User: I have a 64-residue minibinder designed against a bacterial cupin domain-containing protein.

Target: MSHLFQSAGTSLVLLCTLAGQPAAAPQRVRPVLAHTLPRLAGGHLKASMLEVNYGPGESSPVHSHPCAVLGYVVQGAIRTQVKGEPEVVYKAGEGFYEAPNGIHAISANASRTEGAKFVAYFLCDHDAPLSVDVPAGKEPR

Starting design: QKEIMEITFSFDSETDETYEEKAKMFRKAIKKFAKKNGLDEEQEMIIFAIMMELIEALMEERKQ

Folding the sequences together gives this model.
């Protein structure tokens, strides 16, 4: 067990640093928020790494996920909005955290001419769905 | 829409595989992903490190 991987119960510290590497470009060291994850129920947990690929102008419908999600943008830029929070654009090299059960009013490619791609890590009970459509969710902007 | 998402790798806490075996499998998968997407070494390292932290956390939970 590494020194960086010490846990206290179900707490996870997610390391997302590029210590000393990025130049003056918009990339920067972004520690993923070190929250104690919710108690990972059931004791039968699954971590899934997904590639999410948006063509130009493409978006997801309004959705929610029961999982804690970490995102890391590898290409292009992703426009996001969790209901009740400001819209944020994440660019390649930037990471983000999505708490369980937030309502994602916007998840979209920020460009109408270029593709965008990010990696998403879902951490959940093994039986949990990755995404759930939200009945309140036709709020176009 | 679920068609825009593809599972690249997953780890189930009930697996019999050791940490080292999973790390090796994931390392191969990430190299392929990084080549496909033209990732630099730093991006590849971050993506790898995040999943390895999650795998270690899940295996530690299993011991409890």

How does it sit?

Model: The binder's strand pairs with the target's from Ala47 to Glu51, and its two helices cover the neighboring sheet around target Met49, Tyr72, Val119 and Tyr121. All structures and outcomes here come from computational prediction, and real binding may differ.

User: What happens with F33I and L39S in the binder?

Model: This mutant is far inferior by the score. Phe33, in the first helix, rests on target Glu51 and Val119, while Leu39, in the following loop, covers target Val74. Both replacements shed nonpolar surface, which may explain why no reliable pose emerges.

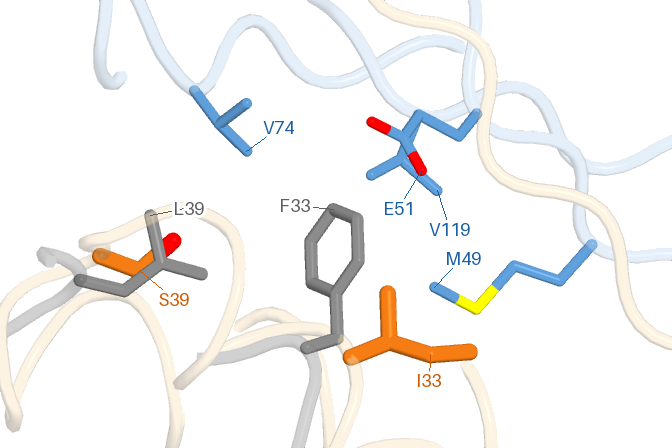
F33I and L39S overlaid on the earlier pose near target Glu51, Val74 and Val119, with old side chains gray, new ones orange and target residues blue. Each close-up shows one of several predicted models, with close polar atoms joined by dashes; the text goes by what most predictions agree on, which may be fewer bonds.

User: And F33N with E42K?

Model: It is a much poorer predicted binder, with no dependable placement. Asparagine puts a small polar group where the ring covered target Val119. Glu42, in the second helix, has no consistent target partner, though its charge reversal could also contribute.

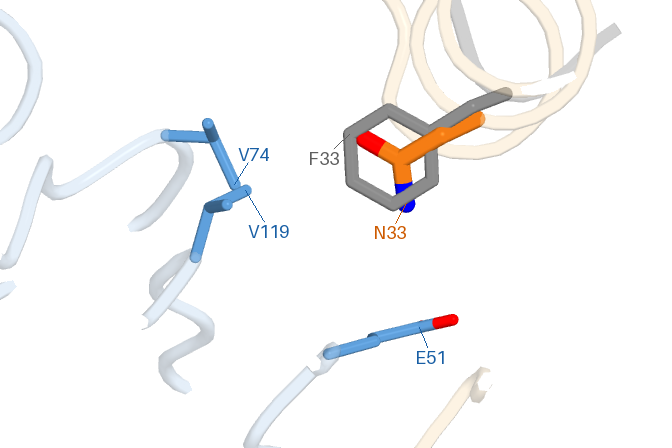
F33N overlaid on the earlier pose, beside target Glu51, Val74 and Val119.

User: How about D12S and L58E?

Model: By the score, the pair is far inferior, and its pose is uncertain. Strand residue Asp12 hydrogen-bonds to target His44, which serine may not reach. Leu58, in the second helix, nestles among target Leu45, Lys46, Ala47 and Leu123, a mostly nonpolar spot where glutamate is probably costly to bury.

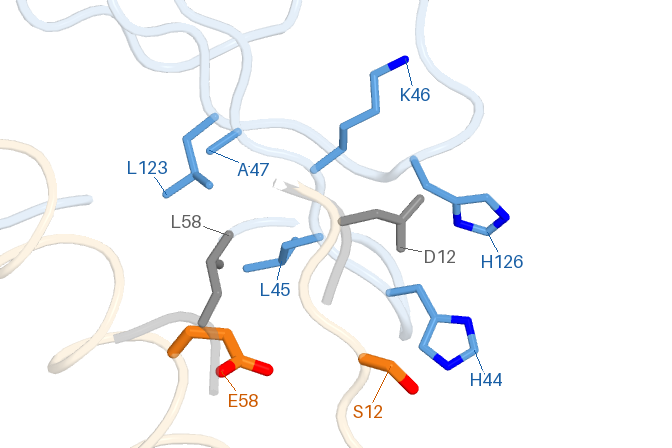
D12S and L58E with target His44, Leu45, Ala47 and Leu123.

User: What do K36R and I47F do?

Model: They give a far poorer predicted binder that cannot be placed reliably. Arginine could in principle keep the salt bridge from Lys36 to target Glu51. Ile47, in the second helix, fits against target Met49, Tyr72 and Val119, where a rigid ring may be too bulky, but neither mutation is tested alone.

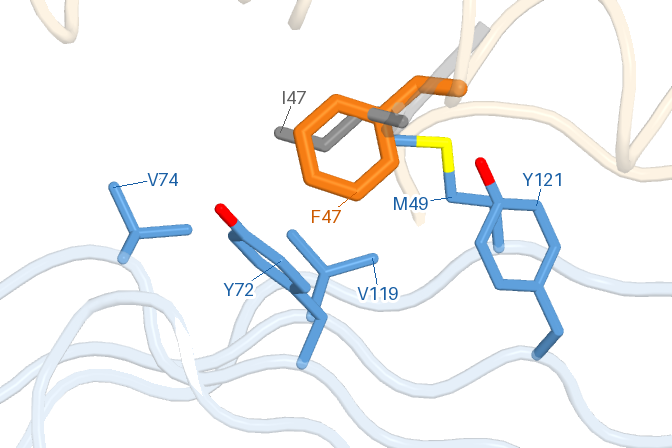
I47F among target Met49, Tyr72, Val119 and Tyr121.

User: What about I4F with I7L?

Model: This mutant is superior by the score and becomes the incumbent. Phe4, in the opening loop, keeps the backbone hydrogen bond to target Asn53 and the contact with Tyr54, trading Val52 for Ser60 and Pro61. The broad ring plausibly covers that target loop better. Leu7 lies on target Leu50, as isoleucine did, and the second helix gains contacts with target Leu14 and Cys16.

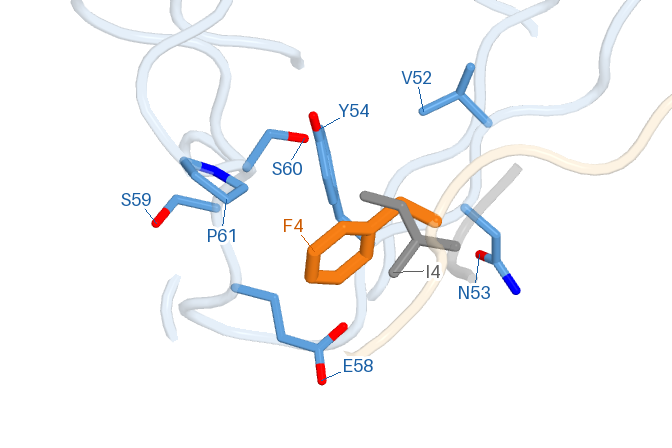
I4F beside target Asn53, Tyr54, Ser60 and Pro61.

User: How do Y19I and F33Y compare?

Model: They are about level by the score, so the incumbent stays. Neither residue at position 19 holds a target contact. Tyr33 keeps a ring on target Val119 and hydrogen-bonds to Glu51, but loses Met49. Binder Lys36 also loses its salt bridge to target Glu51, and Asn37 its packing on target Lys117, so gains and losses may cancel.

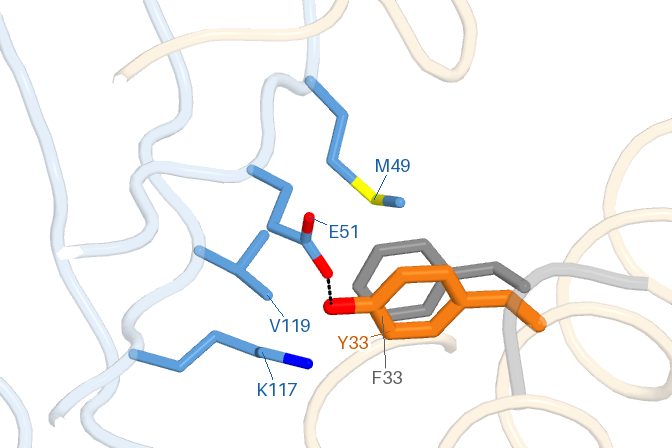
F33Y with target Met49, Glu51, Lys117 and Val119.

User: And Y19F with L54W?

Model: The result is a much poorer predicted binder, without a trustworthy pose. Leu54, in the second helix, sits against target Leu70 and Tyr121, where tryptophan may not fit. It is the likelier cause, since position 19 is off the interface and appears to tolerate isoleucine.

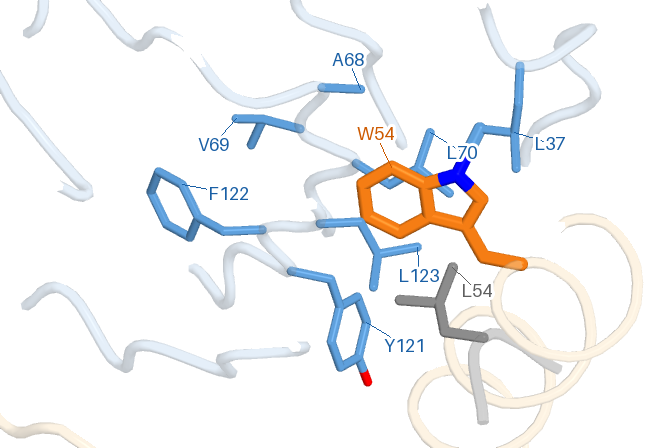
L54W near target Leu70, Tyr121 and Leu123.

User: What comes of F33P and I46M?

Model: The mutant is far inferior by the score, and its position is unresolved. Proline removes the ring from target Met49, Glu51 and Val119 and probably distorts the first helix. Methionine replaces the branched Ile46, which touches target Leu14, Val32 and Tyr72, with a more flexible chain whose own effect is unclear.

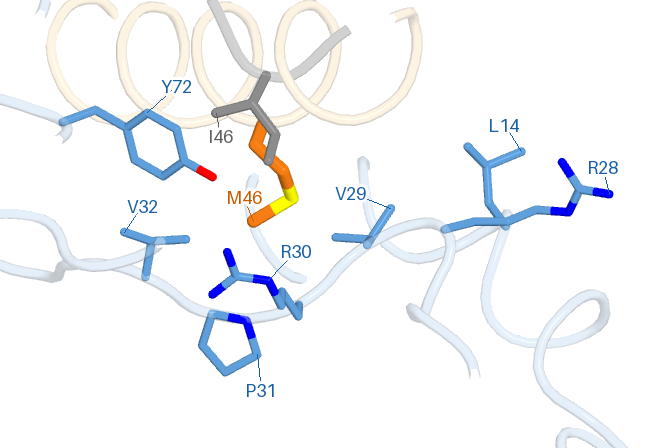
I46M beside target Leu14, Val32 and Tyr72.

User: How does M51R with E61V fare?

Model: It is a far poorer predicted binder, with no convincing arrangement on the target. Met51, in the second helix, lies against target Ala47 and Tyr121, so arginine would push a charge into nonpolar packing. Glu61 only grazes target Leu45 and seems less likely to matter.

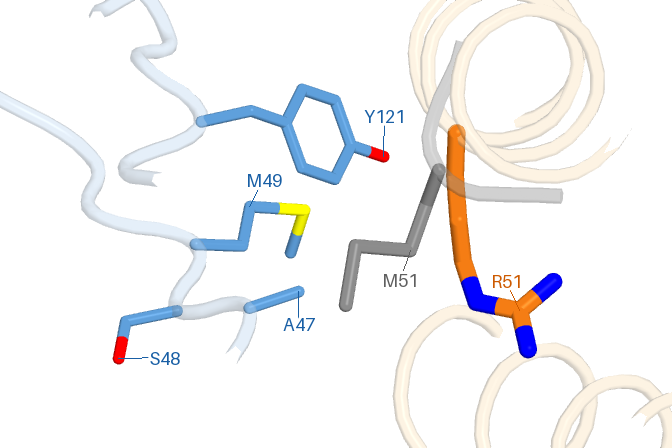
M51R with target Ala47, Met49 and Tyr121.

User: What about S10M and E56L?

Model: By the score they are far inferior, and the docking is uncertain. Ser10 sits against target Ser48 in the paired strands, where methionine could be crowded. Glu56 has no regular target partner, and leucine there may expose a greasy group. The contacts do not settle which matters.

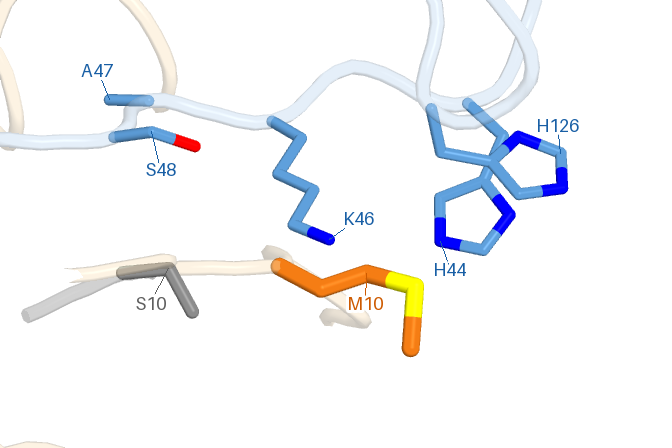
S10M overlaid on the earlier pose, near target His44, Lys46 and Ser48.

User: And D12P with L54H?

Model: This is a much poorer predicted binder that finds no reliable pose. Proline removes the side-chain hydrogen bond to target His44 and may bend the strand's end. Histidine brings a polar ring to target Leu70 and Tyr121, which probably suit the flexible, nonpolar leucine better.

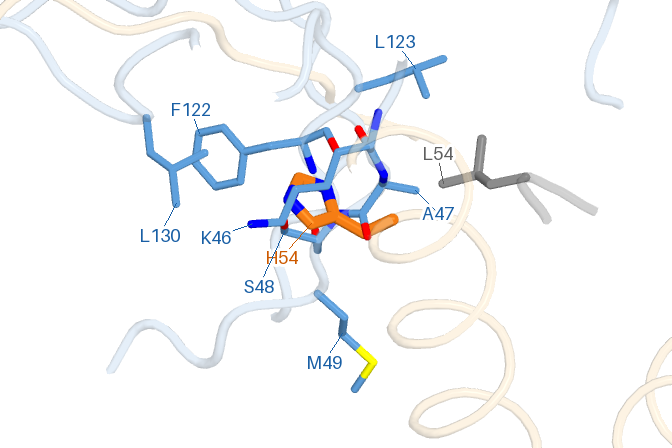
L54H overlaid on the earlier pose, near target Ala47, Phe122 and Leu123.

User: What do L7G and F11M do?

Model: They leave the mutant far inferior by the score, with its placement in doubt. Glycine strips the side chain from target Leu50 and tends to loosen a strand. Phe11 bonds to target Ala47 through its backbone, which methionine could also do, though the ring may support the binder's own fold.

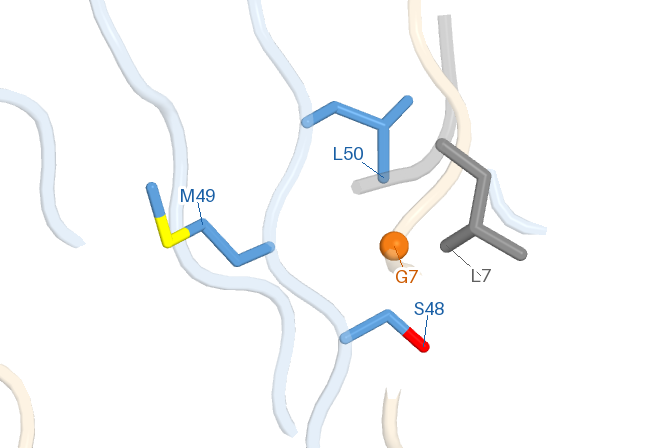
L7G opposite target Ser48, Met49 and Leu50.

User: How about F4N and E42R?

Model: The pair makes a poorer predicted binder. Asn4 retains the backbone bond to target Asn53 and touches Tyr54, but no longer reaches Ser60 or Pro61. Arg42 gives up the contacts that glutamate makes with target Cys16 and Leu18. Either loss could account for the drop.

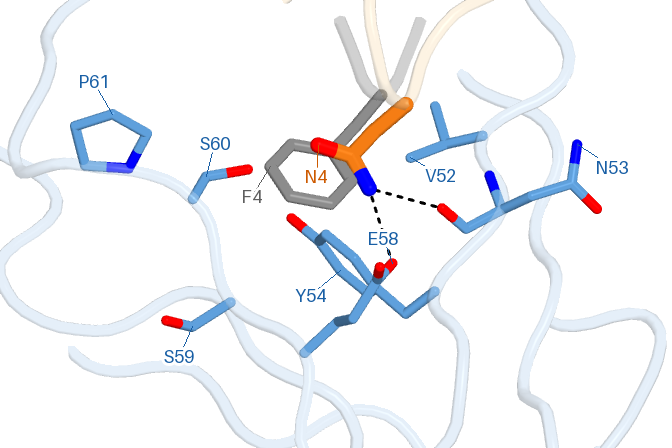
F4N with target Asn53, Tyr54, Ser60 and Pro61.

User: What happens with Q43D and A57I?

Model: This mutant is superior by the score and takes over as the incumbent. Gln43 hydrogen-bonds to the backbone of target Val74, whereas the shorter Asp43 bonds to and rests against target Tyr72. Ile57 reaches target Thr10, where alanine had no lasting contact. Both ends of the second helix may be better anchored, though the credit cannot be divided.

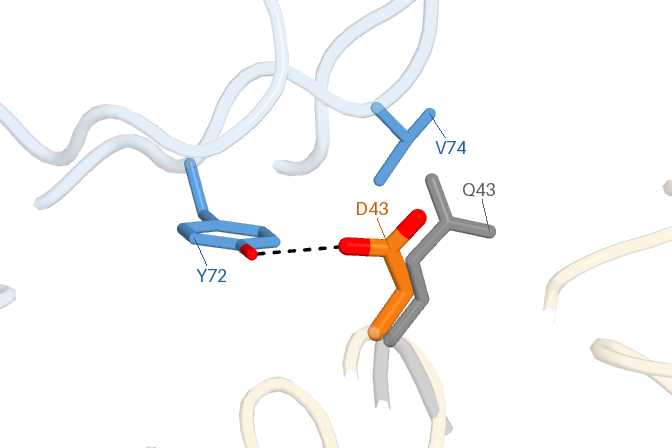
Q43D beside target Tyr72 and Val74.

User: And F4L with E53Y?

Model: It is a far poorer predicted binder. Leu4 keeps target Asn53 and Tyr54 but, like asparagine, misses Ser60 and Pro61, suggesting that greasiness cannot replace the ring's reach. Tyr53 loses glutamate's light touch on target His3 and Leu12. Binder Met5 also leaves target Phe122, and Leu54 leaves target Ala47.

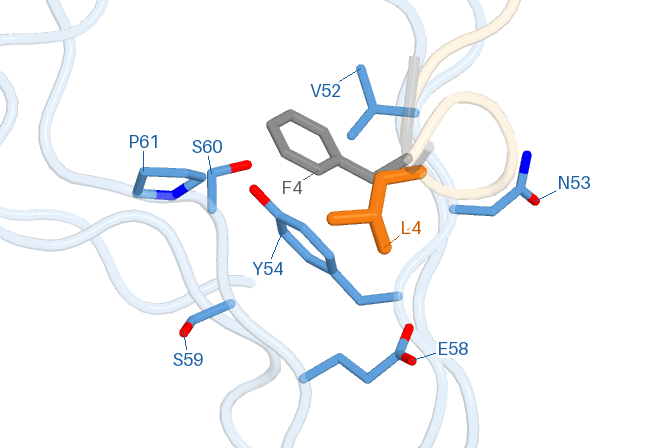
F4L near target Asn53, Tyr54, Ser60 and Pro61.

User: What about M51F and E53H?

Model: By the score, this mutant is far inferior. Phe51 adds target Ser48 and Met49 to its contacts with Ala47 and Tyr121, yet binder Ser13, Phe33 and Leu54 lose their packing on target Leu45, Met49 and Ala47, respectively. The ring may wedge the surfaces apart. His53, like tyrosine there, holds no target contact and may share the blame.

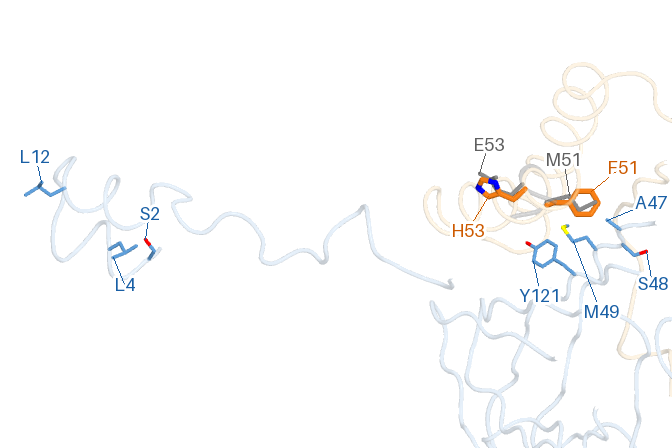
M51F and E53H with target Leu12, Ala47, Met49 and Tyr121.

User: How do S13T and I47L fare?

Model: They yield a better predicted binder, which becomes the incumbent. Thr13 preserves serine's hydrogen bonds and packing with target Leu45. Leu47 keeps target Tyr72, Val119 and the backbone bond to Tyr121, while exchanging Met49 for packing on Val74 and Tyr121. Binder Ile50, Leu54 and Glu61 gain target Leu33, Leu123 and Leu40, respectively, so the helix may seat better, although neither mutation is isolated.

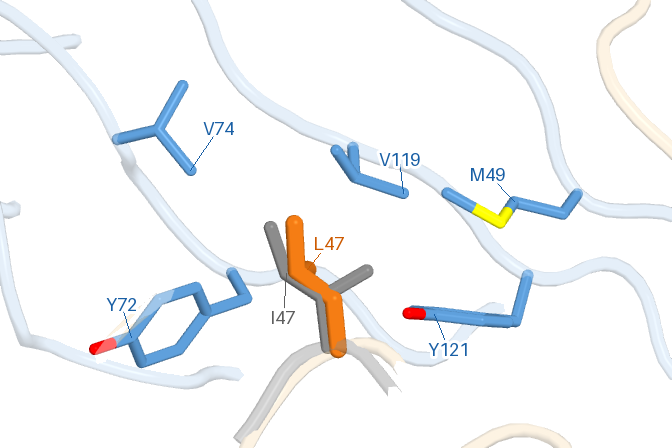
I47L among target Tyr72, Val74, Val119 and Tyr121.

User: Which design is best overall?

Model: This incumbent, carrying I4F, I7L, S13T, Q43D, I47L and A57I. It is far superior to the start by the score, and its interface is predicted with confidence.

Final design: QKEFMELTFSFDTETDETYEEKAKMFRKAIKKFAKKNGLDEEDEMILFAIMMELIEILMEERKQ

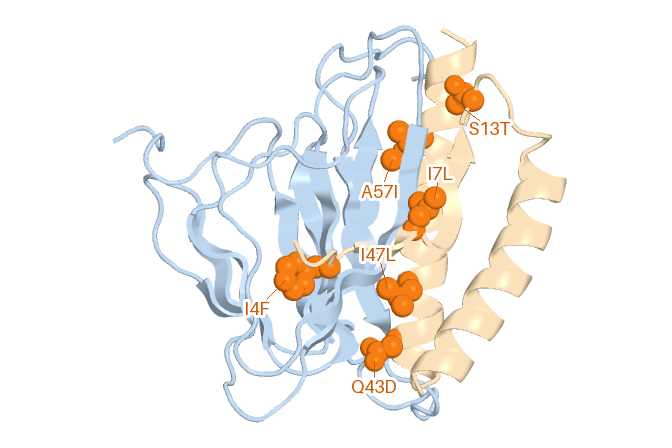
The whole final complex, with the target pale blue, the binder pale orange and side chains that differ from the start as orange spheres.

User: What does this target want from a binder?

Model: The predictions favor a strand paired with target Ala47 to Glu51, with leucine at binder position 7, a small residue at 10, and Asp12 and Thr13 bonding to target His44 and Leu45. They favor aromatic rings at binder position 4, against the target loop around Ser60, and at 33, over target Val119.

Along the second helix, they favor nonpolar, nonaromatic side chains at 46, 47, 50, 51, 54, 57 and 58, covering the target's sheet from Tyr72 to Leu123 and its N-terminal segment. Asp43 supplies a hydrogen bond to target Tyr72, and Glu42 a salt bridge to target Arg30.

Because mutations come in pairs, individual preferences remain inferences. The predictions argue against rings at binder positions 47, 51, 53 and 54, charges at 51 and 58, losing the ring at 4 or 33, and proline or glycine within the contacting strand and helices.